An arginine on one of the target's helices sits in the middle of this binding site, with a run of charged side chains on one side and a more hydrophobic surface on the other. The target is a metal-sensitive transcriptional repressor from Bacillota, and its partner here is a helical minibinder of 82 residues.

Target sequence: MEEKYTKDTLPEKSSVCCGTEKQCGHKTKERSDKEYKDLVHRLNRIEGQVRGLKRMLESDAYCTDILVQVSAVNAALNSFNKVLLANHIRTCVAEDIRAGKDETIDELVATLQKLMK

Starting binder: QSLMEKLKSAAASAAKNATTIAQQIEALKQFDDIGDQIIEQAVNDDLSDETIDEIVDEINDIFFSLVDAFIRRQRRNRRAAQ

Computed backbone of the complex, before any changes:
Amino acid sequence: MEEKYTKDTLPEKSSVCCGTEKQCGHKTKERSDKEYKDLVHRLNRIEGQVRGLKRMLESDAYCTDILVQVSAVNAALNSFNKVLLANHIRTCVAEDIRAGKDETIDELVATLQKLMK
Amino acid sequence: QSLMEKLKSAAASAAKNATTIAQQIEALKQFDDIGDQIIEQAVNDDLSDETIDEIVDEINDIFFSLVDAFIRRQRRNRRAAQ
């Protein structure tokens, strides 16, 4: 007797791998695409908020009202920056360390030290 | 409860309860954090760019309604201080 349960145990074709990428992994590319999409949509939201600031200025809104909305734009931009940094660390920095390019860590540390001044 | 329902609930609570500028700024930070989670979930769920754009528009509509409520509150506060 022959029982076939499911063919989903066969992995789908790895068409999402970078073409003939040398050391680029399939999972890294898909996450980069989703992270790009996430970042673009975050910028679309921020763009709407900035257009809101323009309308407030054009309608002579009080300075403090404008500054409250500016604080929201700043928070959204800071969140965008945190995602960019996290993506950079998880991908480019980690890969350089595994390849023995320890100078990438030194460069990151130097940059952070300048920002902390 | 969906993240969008959480966003709407947080906005309604902030409109009612955030009376000072410091409270309003903190509420907007919390609003933005939920908005980020909504976008992250939509991308992770493989929603189309068109659908995510509609979600972004809804988030922004709620944001501007909240900002309008904050502006009205501060106008009242300024008149009361006169």

That arginine is the target's Arg45, and the starting binder surrounded it with side chains from helices 2 and 3. Every structure here, and every verdict on whether a swap helped, hurt or made no difference, was computed rather than measured.

## Mutant 1: F70H and I71R

The modeled complex suggested that F70H with I71R, both in helix 3, tightened binding relative to the starting design. Position 70 made no lasting target contact with either side chain. The binder's Ile71 had rested against the target's Asp65; the longer Arg71 kept that contact, reached Met56 and Ala61, and hydrogen-bonded to Ser59. Elsewhere, binder Phe64 picked up target Arg55, while binder Arg78 lost its salt bridge to Asp65. Arginine's reach may have helped, but neither swap was tested alone. The pair became the current lead.

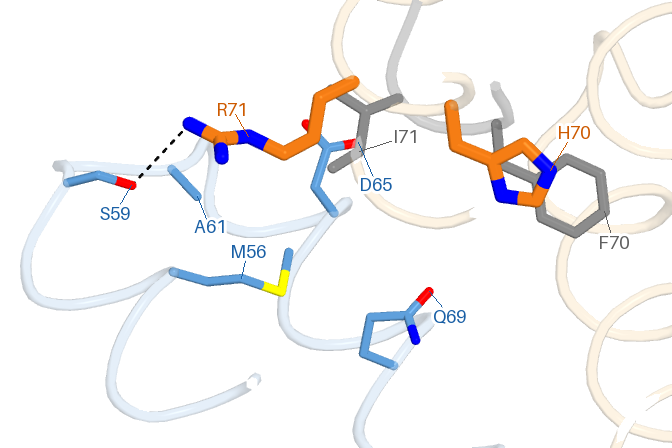
I71R and F70H near target Met56, Ser59, Ala61 and Asp65, with old side chains in gray, new ones in orange and target residues in blue. Only one of the repeated predictions is pictured each time, with dashes for its possible hydrogen bonds; only those that persist from model to model count as bonds in the text.

## Mutant 2: D36Q and R78S

For D36Q with R78S, the computed call was worse than the current lead. In helix 2, the binder's Asp36 had formed salt bridges with target Arg42 and Arg45 and a hydrogen bond with Ser79. Neutral glutamine held on to Arg42 alone. In helix 3, the short Ser78 gave up the contact with target Tyr62. Either loss could have mattered.

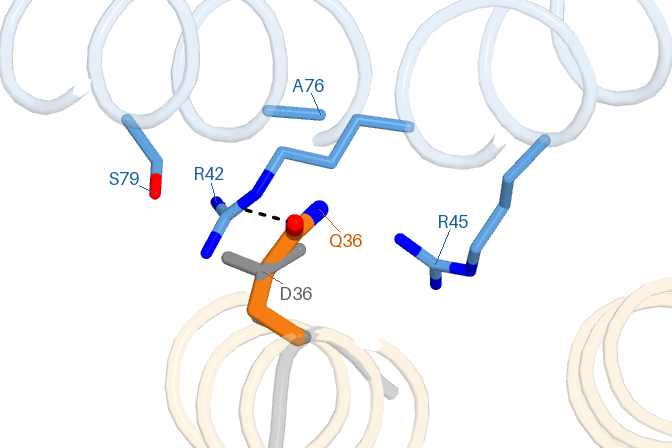
D36Q beside target Arg42, Arg45, Ala76 and Ser79.

## Mutant 3: G35D and D53S

Here's what G35D with D53S did to this binder: it sharply lowered predicted affinity. The binder's Gly35, in helix 2, had just grazed target Arg45, and its Asp53, in helix 3, had hydrogen-bonded to target His41. The mutant could not be placed reliably on the target, so there were no new contacts to interpret.

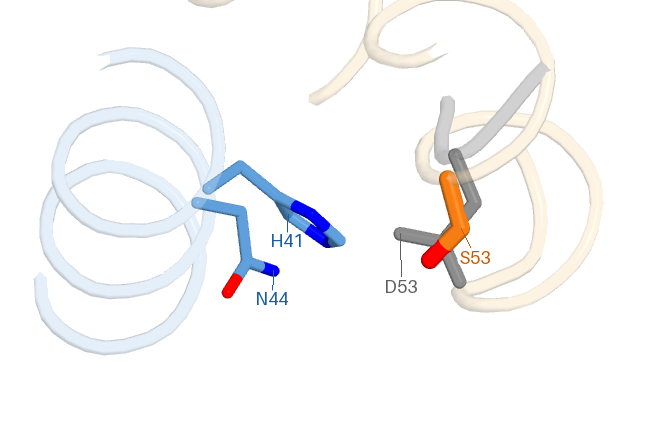
D53S near target His41 and Asn44.

## Mutant 4: N44D and D49I

The N44D and D49I variant was predicted to bind less tightly than the current lead. Binder position 44 only brushed target Lys34, before and after. Early in helix 3, Ile49 could lean on target Lys37 but could not reproduce aspartate's salt bridge to it or the hydrogen bond to target His41. Binder Asp46 also lost its salt bridge with Lys34, although binder Arg71 gained one with target Asp65. Poorer pairing with the lysines is a plausible cause.

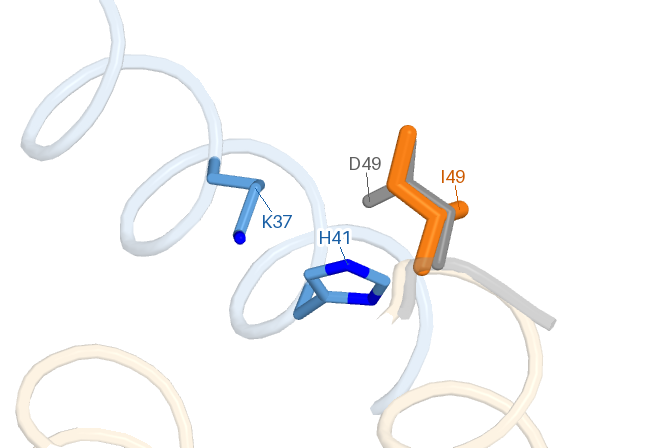
D49I next to target Lys37 and His41.

## Mutant 5: G35Q

With G35Q made, the binder was expected to bind far worse, and again no trustworthy arrangement of the complex emerged. Both mutants that replaced the binder's Gly35 fared this way, one with a charged side chain and one with a neutral one. Glycine has no side chain, which suggests there is little room at this spot beside target Arg45.

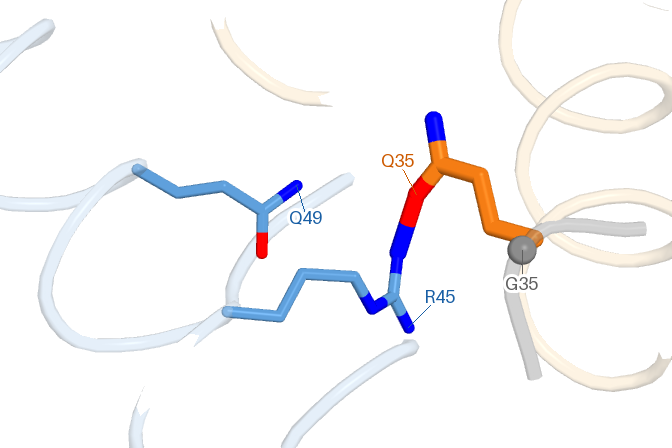
G35Q with target Arg45 and Gln49.

## Mutant 6: D36E and L47D

Under D36E and L47D, predicted affinity moved steeply downward. The binder's Glu36 kept aspartate's links to target Arg42, Arg45 and Ser79, and loop position 47 kept its backbone hydrogen bond to target Lys37. Only the contact between binder Ile59 and target Arg45 disappeared, which hardly explains so large a drop.

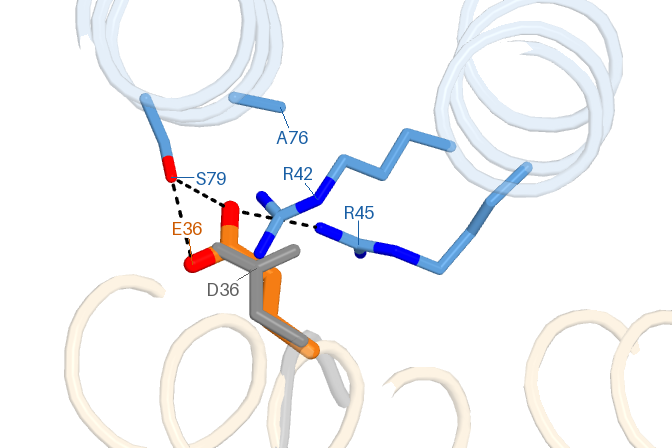
D36E among target Arg42, Arg45, Ala76 and Ser79.

## Mutant 7: L28N

The model suggested that L28N loosened binding compared with the current lead. The binder's Leu28, in helix 2, had nestled against target Val68 and Ala72. Asparagine still touched Ala72 and hydrogen-bonded to the backbone of Val68, but binder Ile25 lost its hold on that valine. This greasy patch seems to prefer a hydrophobic partner, perhaps because an amide must shed water to enter it.

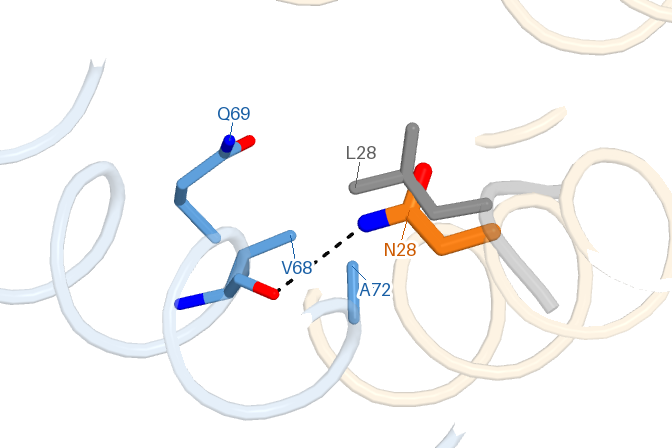
L28N facing target Val68, Gln69 and Ala72.

## Mutant 8: N60V

The computed call on N60V was worse. In helix 3, Asn60 had lightly skimmed target Asn44, Arg45, Gly48 and Gln49, whereas valine sat more firmly against Arg45 and Gly48. The contacts do not explain the decline, though a branched, nonpolar side chain may suit these largely polar surroundings poorly.

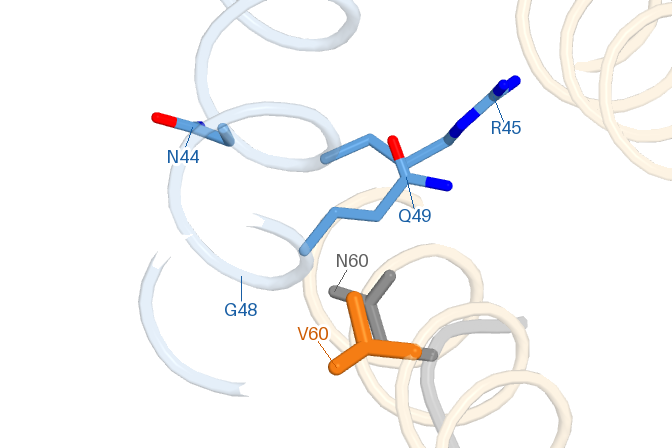
N60V opposite target Asn44, Arg45, Gly48 and Gln49.

## Mutant 9: R78W

Here's what R78W did: it lowered the modeled affinity. Near the end of helix 3, Arg78 had lain against Tyr62 in a target loop. Tryptophan can stack with tyrosine in principle, but here it found no stable contact. Serine had lost the same contact, so arginine's long, flexible chain may be what reaches the ring.

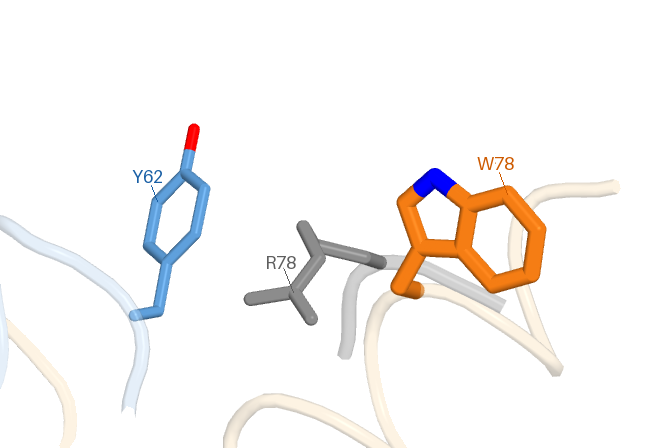
R78W and target Tyr62.

## Mutant 10: D36E

The variant carrying D36E alone was predicted to bind less tightly than the current lead. Glutamate retained the charge and the contacts with target Arg42, Arg45 and Ser79, so its extra methylene may simply have fitted less comfortably. The drop was smaller than in mutant 6, implying that L47D had added harm of its own there.

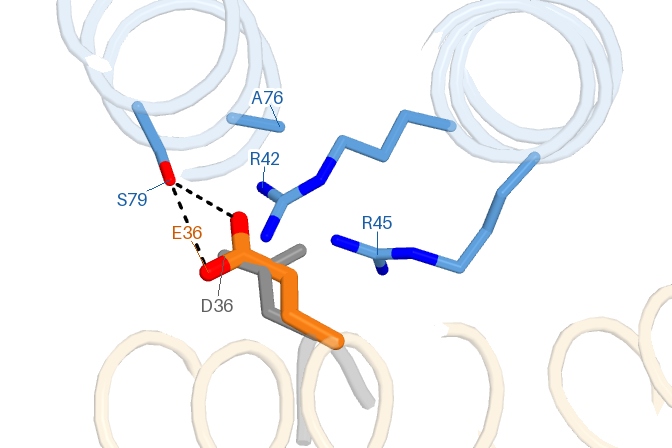
D36E with target Arg42, Arg45, Ala76 and Ser79.

## Mutant 11: A10F

With A10F made, the binder was expected to bind better. Position 10 lies in helix 1, and neither side chain made sustained contact with the target. Farther away, binder Asp32 settled against target Arg45 and binder Arg71 gained a salt bridge with target Asp65, while the binder's Leu28 and Asp53 let go of target Val68 and His41, respectively. Phenylalanine may have adjusted how the binder's helices fit together, but no direct contact explains the gain. This mutant became the current lead.

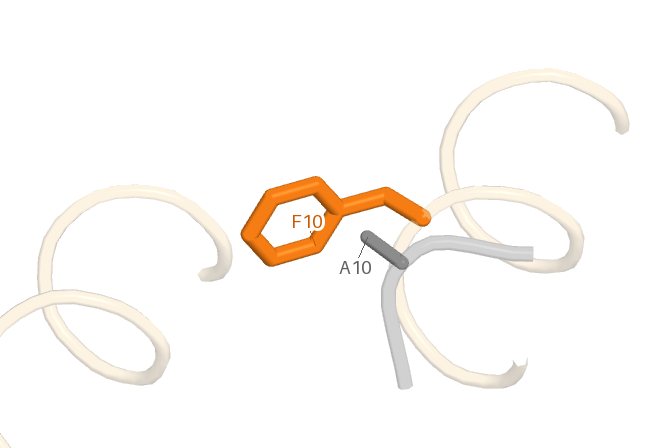
A10F, with no target residue close enough to draw.

## Mutant 12: K29E

Under K29E, predicted affinity stayed about level. Lys29, in helix 2, had rested on target Ala75, and glutamate only grazed it. Reversing the charge and loosening the contact evidently mattered little beside this small, neutral residue. The current lead kept its lysine.

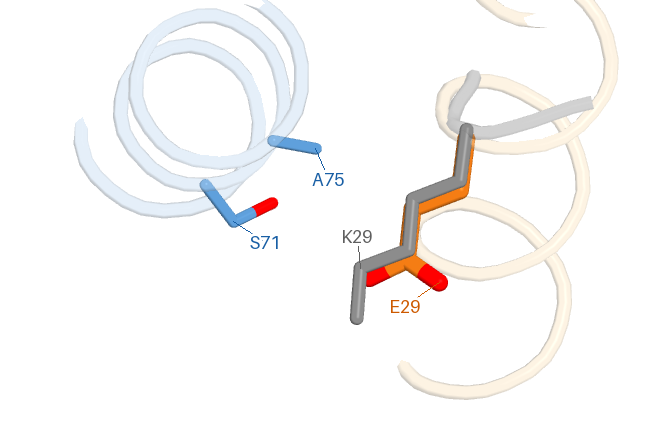
K29E near target Ser71 and Ala75.

## Mutant 13: I39L and S48N

The modeled complex pointed to looser binding for I39L with S48N. Ile39, in helix 2, had touched both His41 and Arg45 of the target; leucine kept only His41, and binder Asp32 also stopped leaning on Arg45. Loop position 48 stayed at the fringe of target Lys37. Isoleucine's branching may fit better here, though the two swaps were not separated.

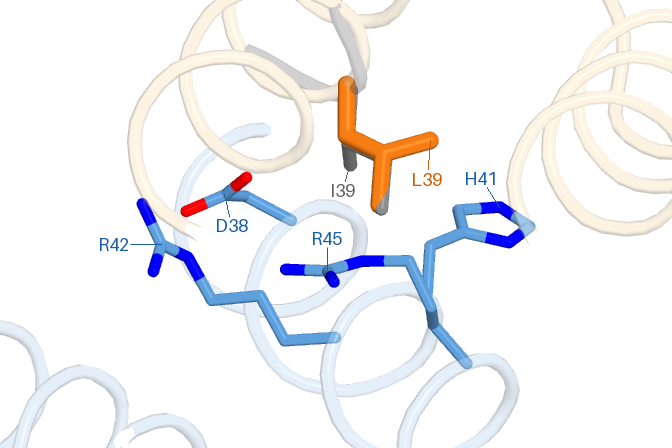
I39L beside target Asp38, His41, Arg42 and Arg45.

## Mutant 14: V43D

For V43D, the computed call was far worse. Val43, late in helix 2, had sat against target Lys34, Lys37 and Asp38. Aspartate gained a hydrogen bond to target His41, but it lost the lysines and put a negative charge next to Asp38. Repulsion and lost packing probably both contributed: even a mostly basic surface can hold a bad spot for an acid.

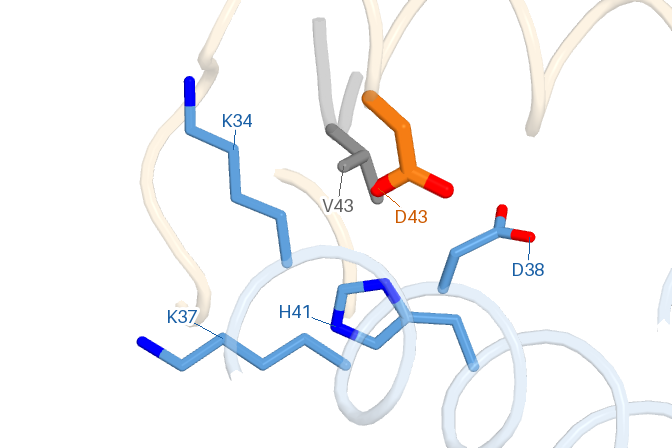
V43D among target Lys34, Lys37, Asp38 and His41.

## Mutant 15: D32N

Here's what D32N did to this binder: it raised predicted affinity. Asp32, in helix 2, had formed a salt bridge with target Arg45 and a hydrogen bond with Gln49. Asparagine surrendered the salt bridge but hydrogen-bonded to both residues, and also to the backbone of target Ala72. An amide can donate hydrogen bonds, unlike a carboxylate, and is generally cheaper to bury, so either property might have helped. D32N joined the current lead.

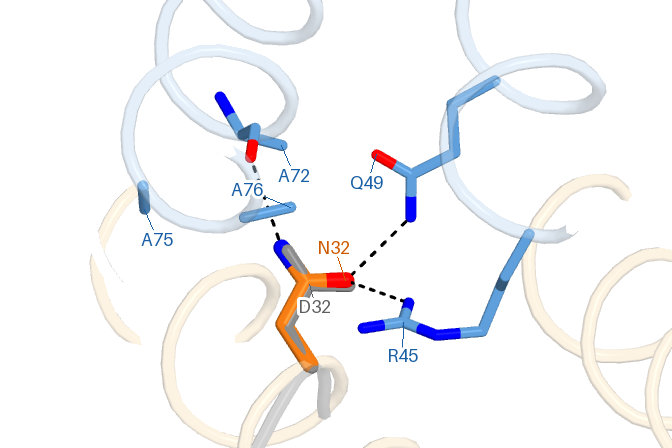
D32N with target Arg45, Gln49 and Ala72.

## Mutant 16: N32M

The N32M variant was predicted to bind about as tightly as the current lead. Methionine kept the backbone hydrogen bond to target Arg45 and replaced the amide's bonds with packing against Arg45, Gln49 and Ala72. That two such different neutral residues did equally well suggests that removing the charge mattered more than any particular hydrogen bond. Asn32 stayed in the binder.

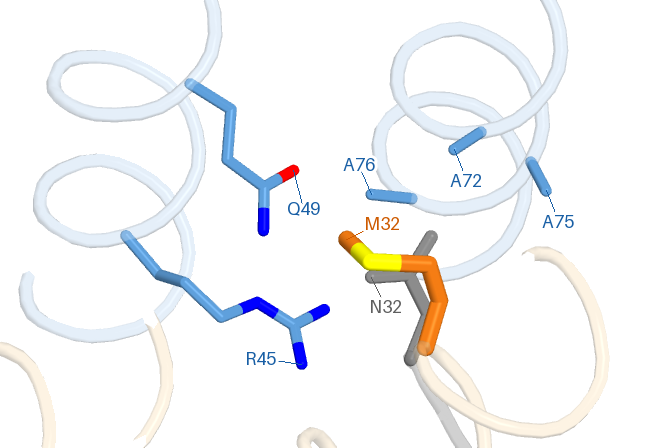
N32M against target Arg45, Gln49 and Ala72.

## Mutant 17: V56S

With V56S made, the binder was expected to bind about equally well. Val56, in helix 3, had pressed on target Arg45, while serine only skimmed it and His41. Binder Asn32 lost some of its grip too, but new hydrogen bonds from binder Asp53 and Asn60 to target His41 and Gln49 may have compensated. The swap was not carried forward.

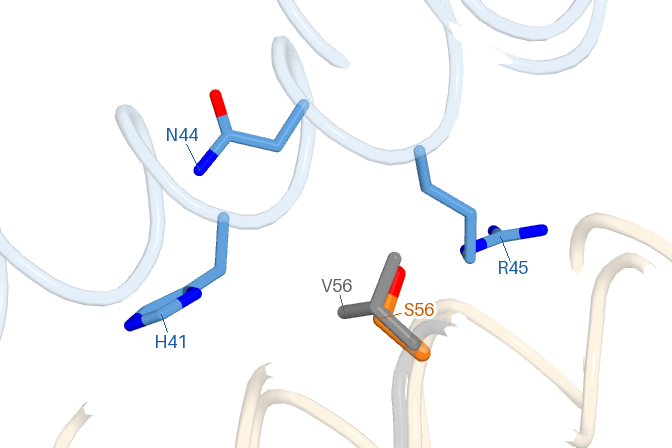
V56S near target His41, Asn44 and Arg45.

## Mutant 18: D36S

Under D36S, computed affinity moved downward. Serine hydrogen-bonded to target Arg42 and Arg45, but the salt bridges and the link to target Ser79 were gone. With glutamine and glutamate also appearing in poorer mutants, this binder position seems to need both aspartate's charge and its short reach.

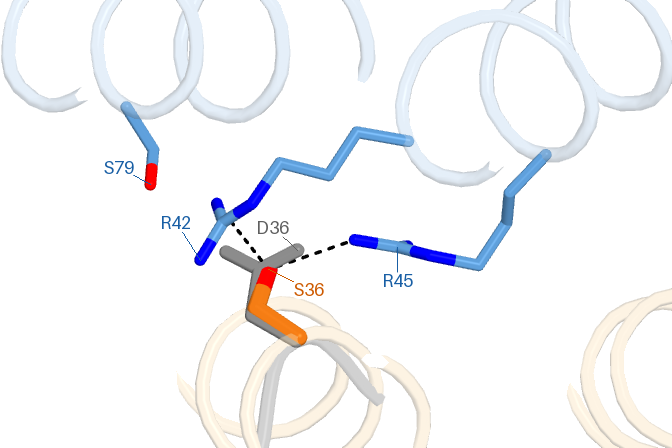
D36S beside target Arg42, Arg45 and Ser79.

## Mutant 19: F63A

The modeled complex suggested that F63A weakened binding relative to the current lead. From helix 3, the ring of Phe63 had spanned target Gln49, Gln69 and Ala72, and alanine held none of them. Binder Phe64 also slipped off Gln49, and binder Arg71 lost its salt bridge with target Asp65. Removing the ring probably left a gap that new contacts elsewhere could not offset.

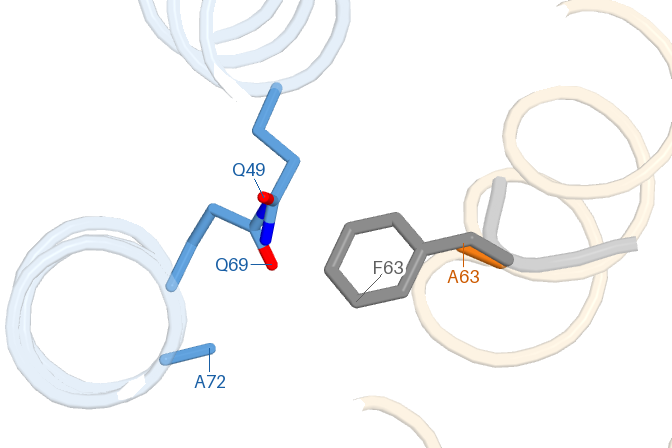
F63A facing target Gln49, Gln69 and Ala72.

## The final design

The best design overall was mutant 15, carrying A10F, D32N, F70H and I71R. It was predicted to bind far better than the start, and its interface was modeled with confidence.

Final binder: QSLMEKLKSFAASAAKNATTIAQQIEALKQFNDIGDQIIEQAVNDDLSDETIDEIVDEINDIFFSLVDAHRRRQRRNRRAAQ

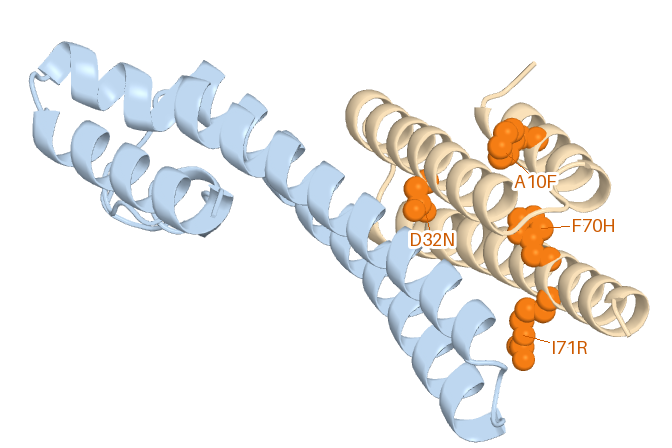
The whole final complex, with the target in pale blue, the binder in pale orange and the side chains changed by A10F, D32N, F70H and I71R as orange spheres.

## What this target wants

Around the target's Arg45, the predictions favor a binder with aspartate at 36 to pair with that arginine and Arg42, glycine at 35, and a neutral residue such as asparagine or methionine at 32. Over the target's Val68 and Ala72, they favor hydrophobic cover from the binder's Leu28 and Phe63.

Toward the target's Lys37 and His41, they favor valine at binder position 43 and, on the weaker evidence of paired swaps, Ile39, Leu47 and Asp49. At the other end, they favor binder Arg78 against target Tyr62, and probably binder Arg71, tested only alongside His70, near target Asp65. Away from the interface, phenylalanine at binder position 10 appears to help indirectly.

Binder positions 29 and 56 tolerated the swaps tried. The predictions argue most strongly against adding a side chain at 35 or putting an acid at 43, and probably at 47. They also disfavor lengthening or neutralizing the binder's Asp36, making 28 polar, placing valine at 60, or trimming away the ring at 63.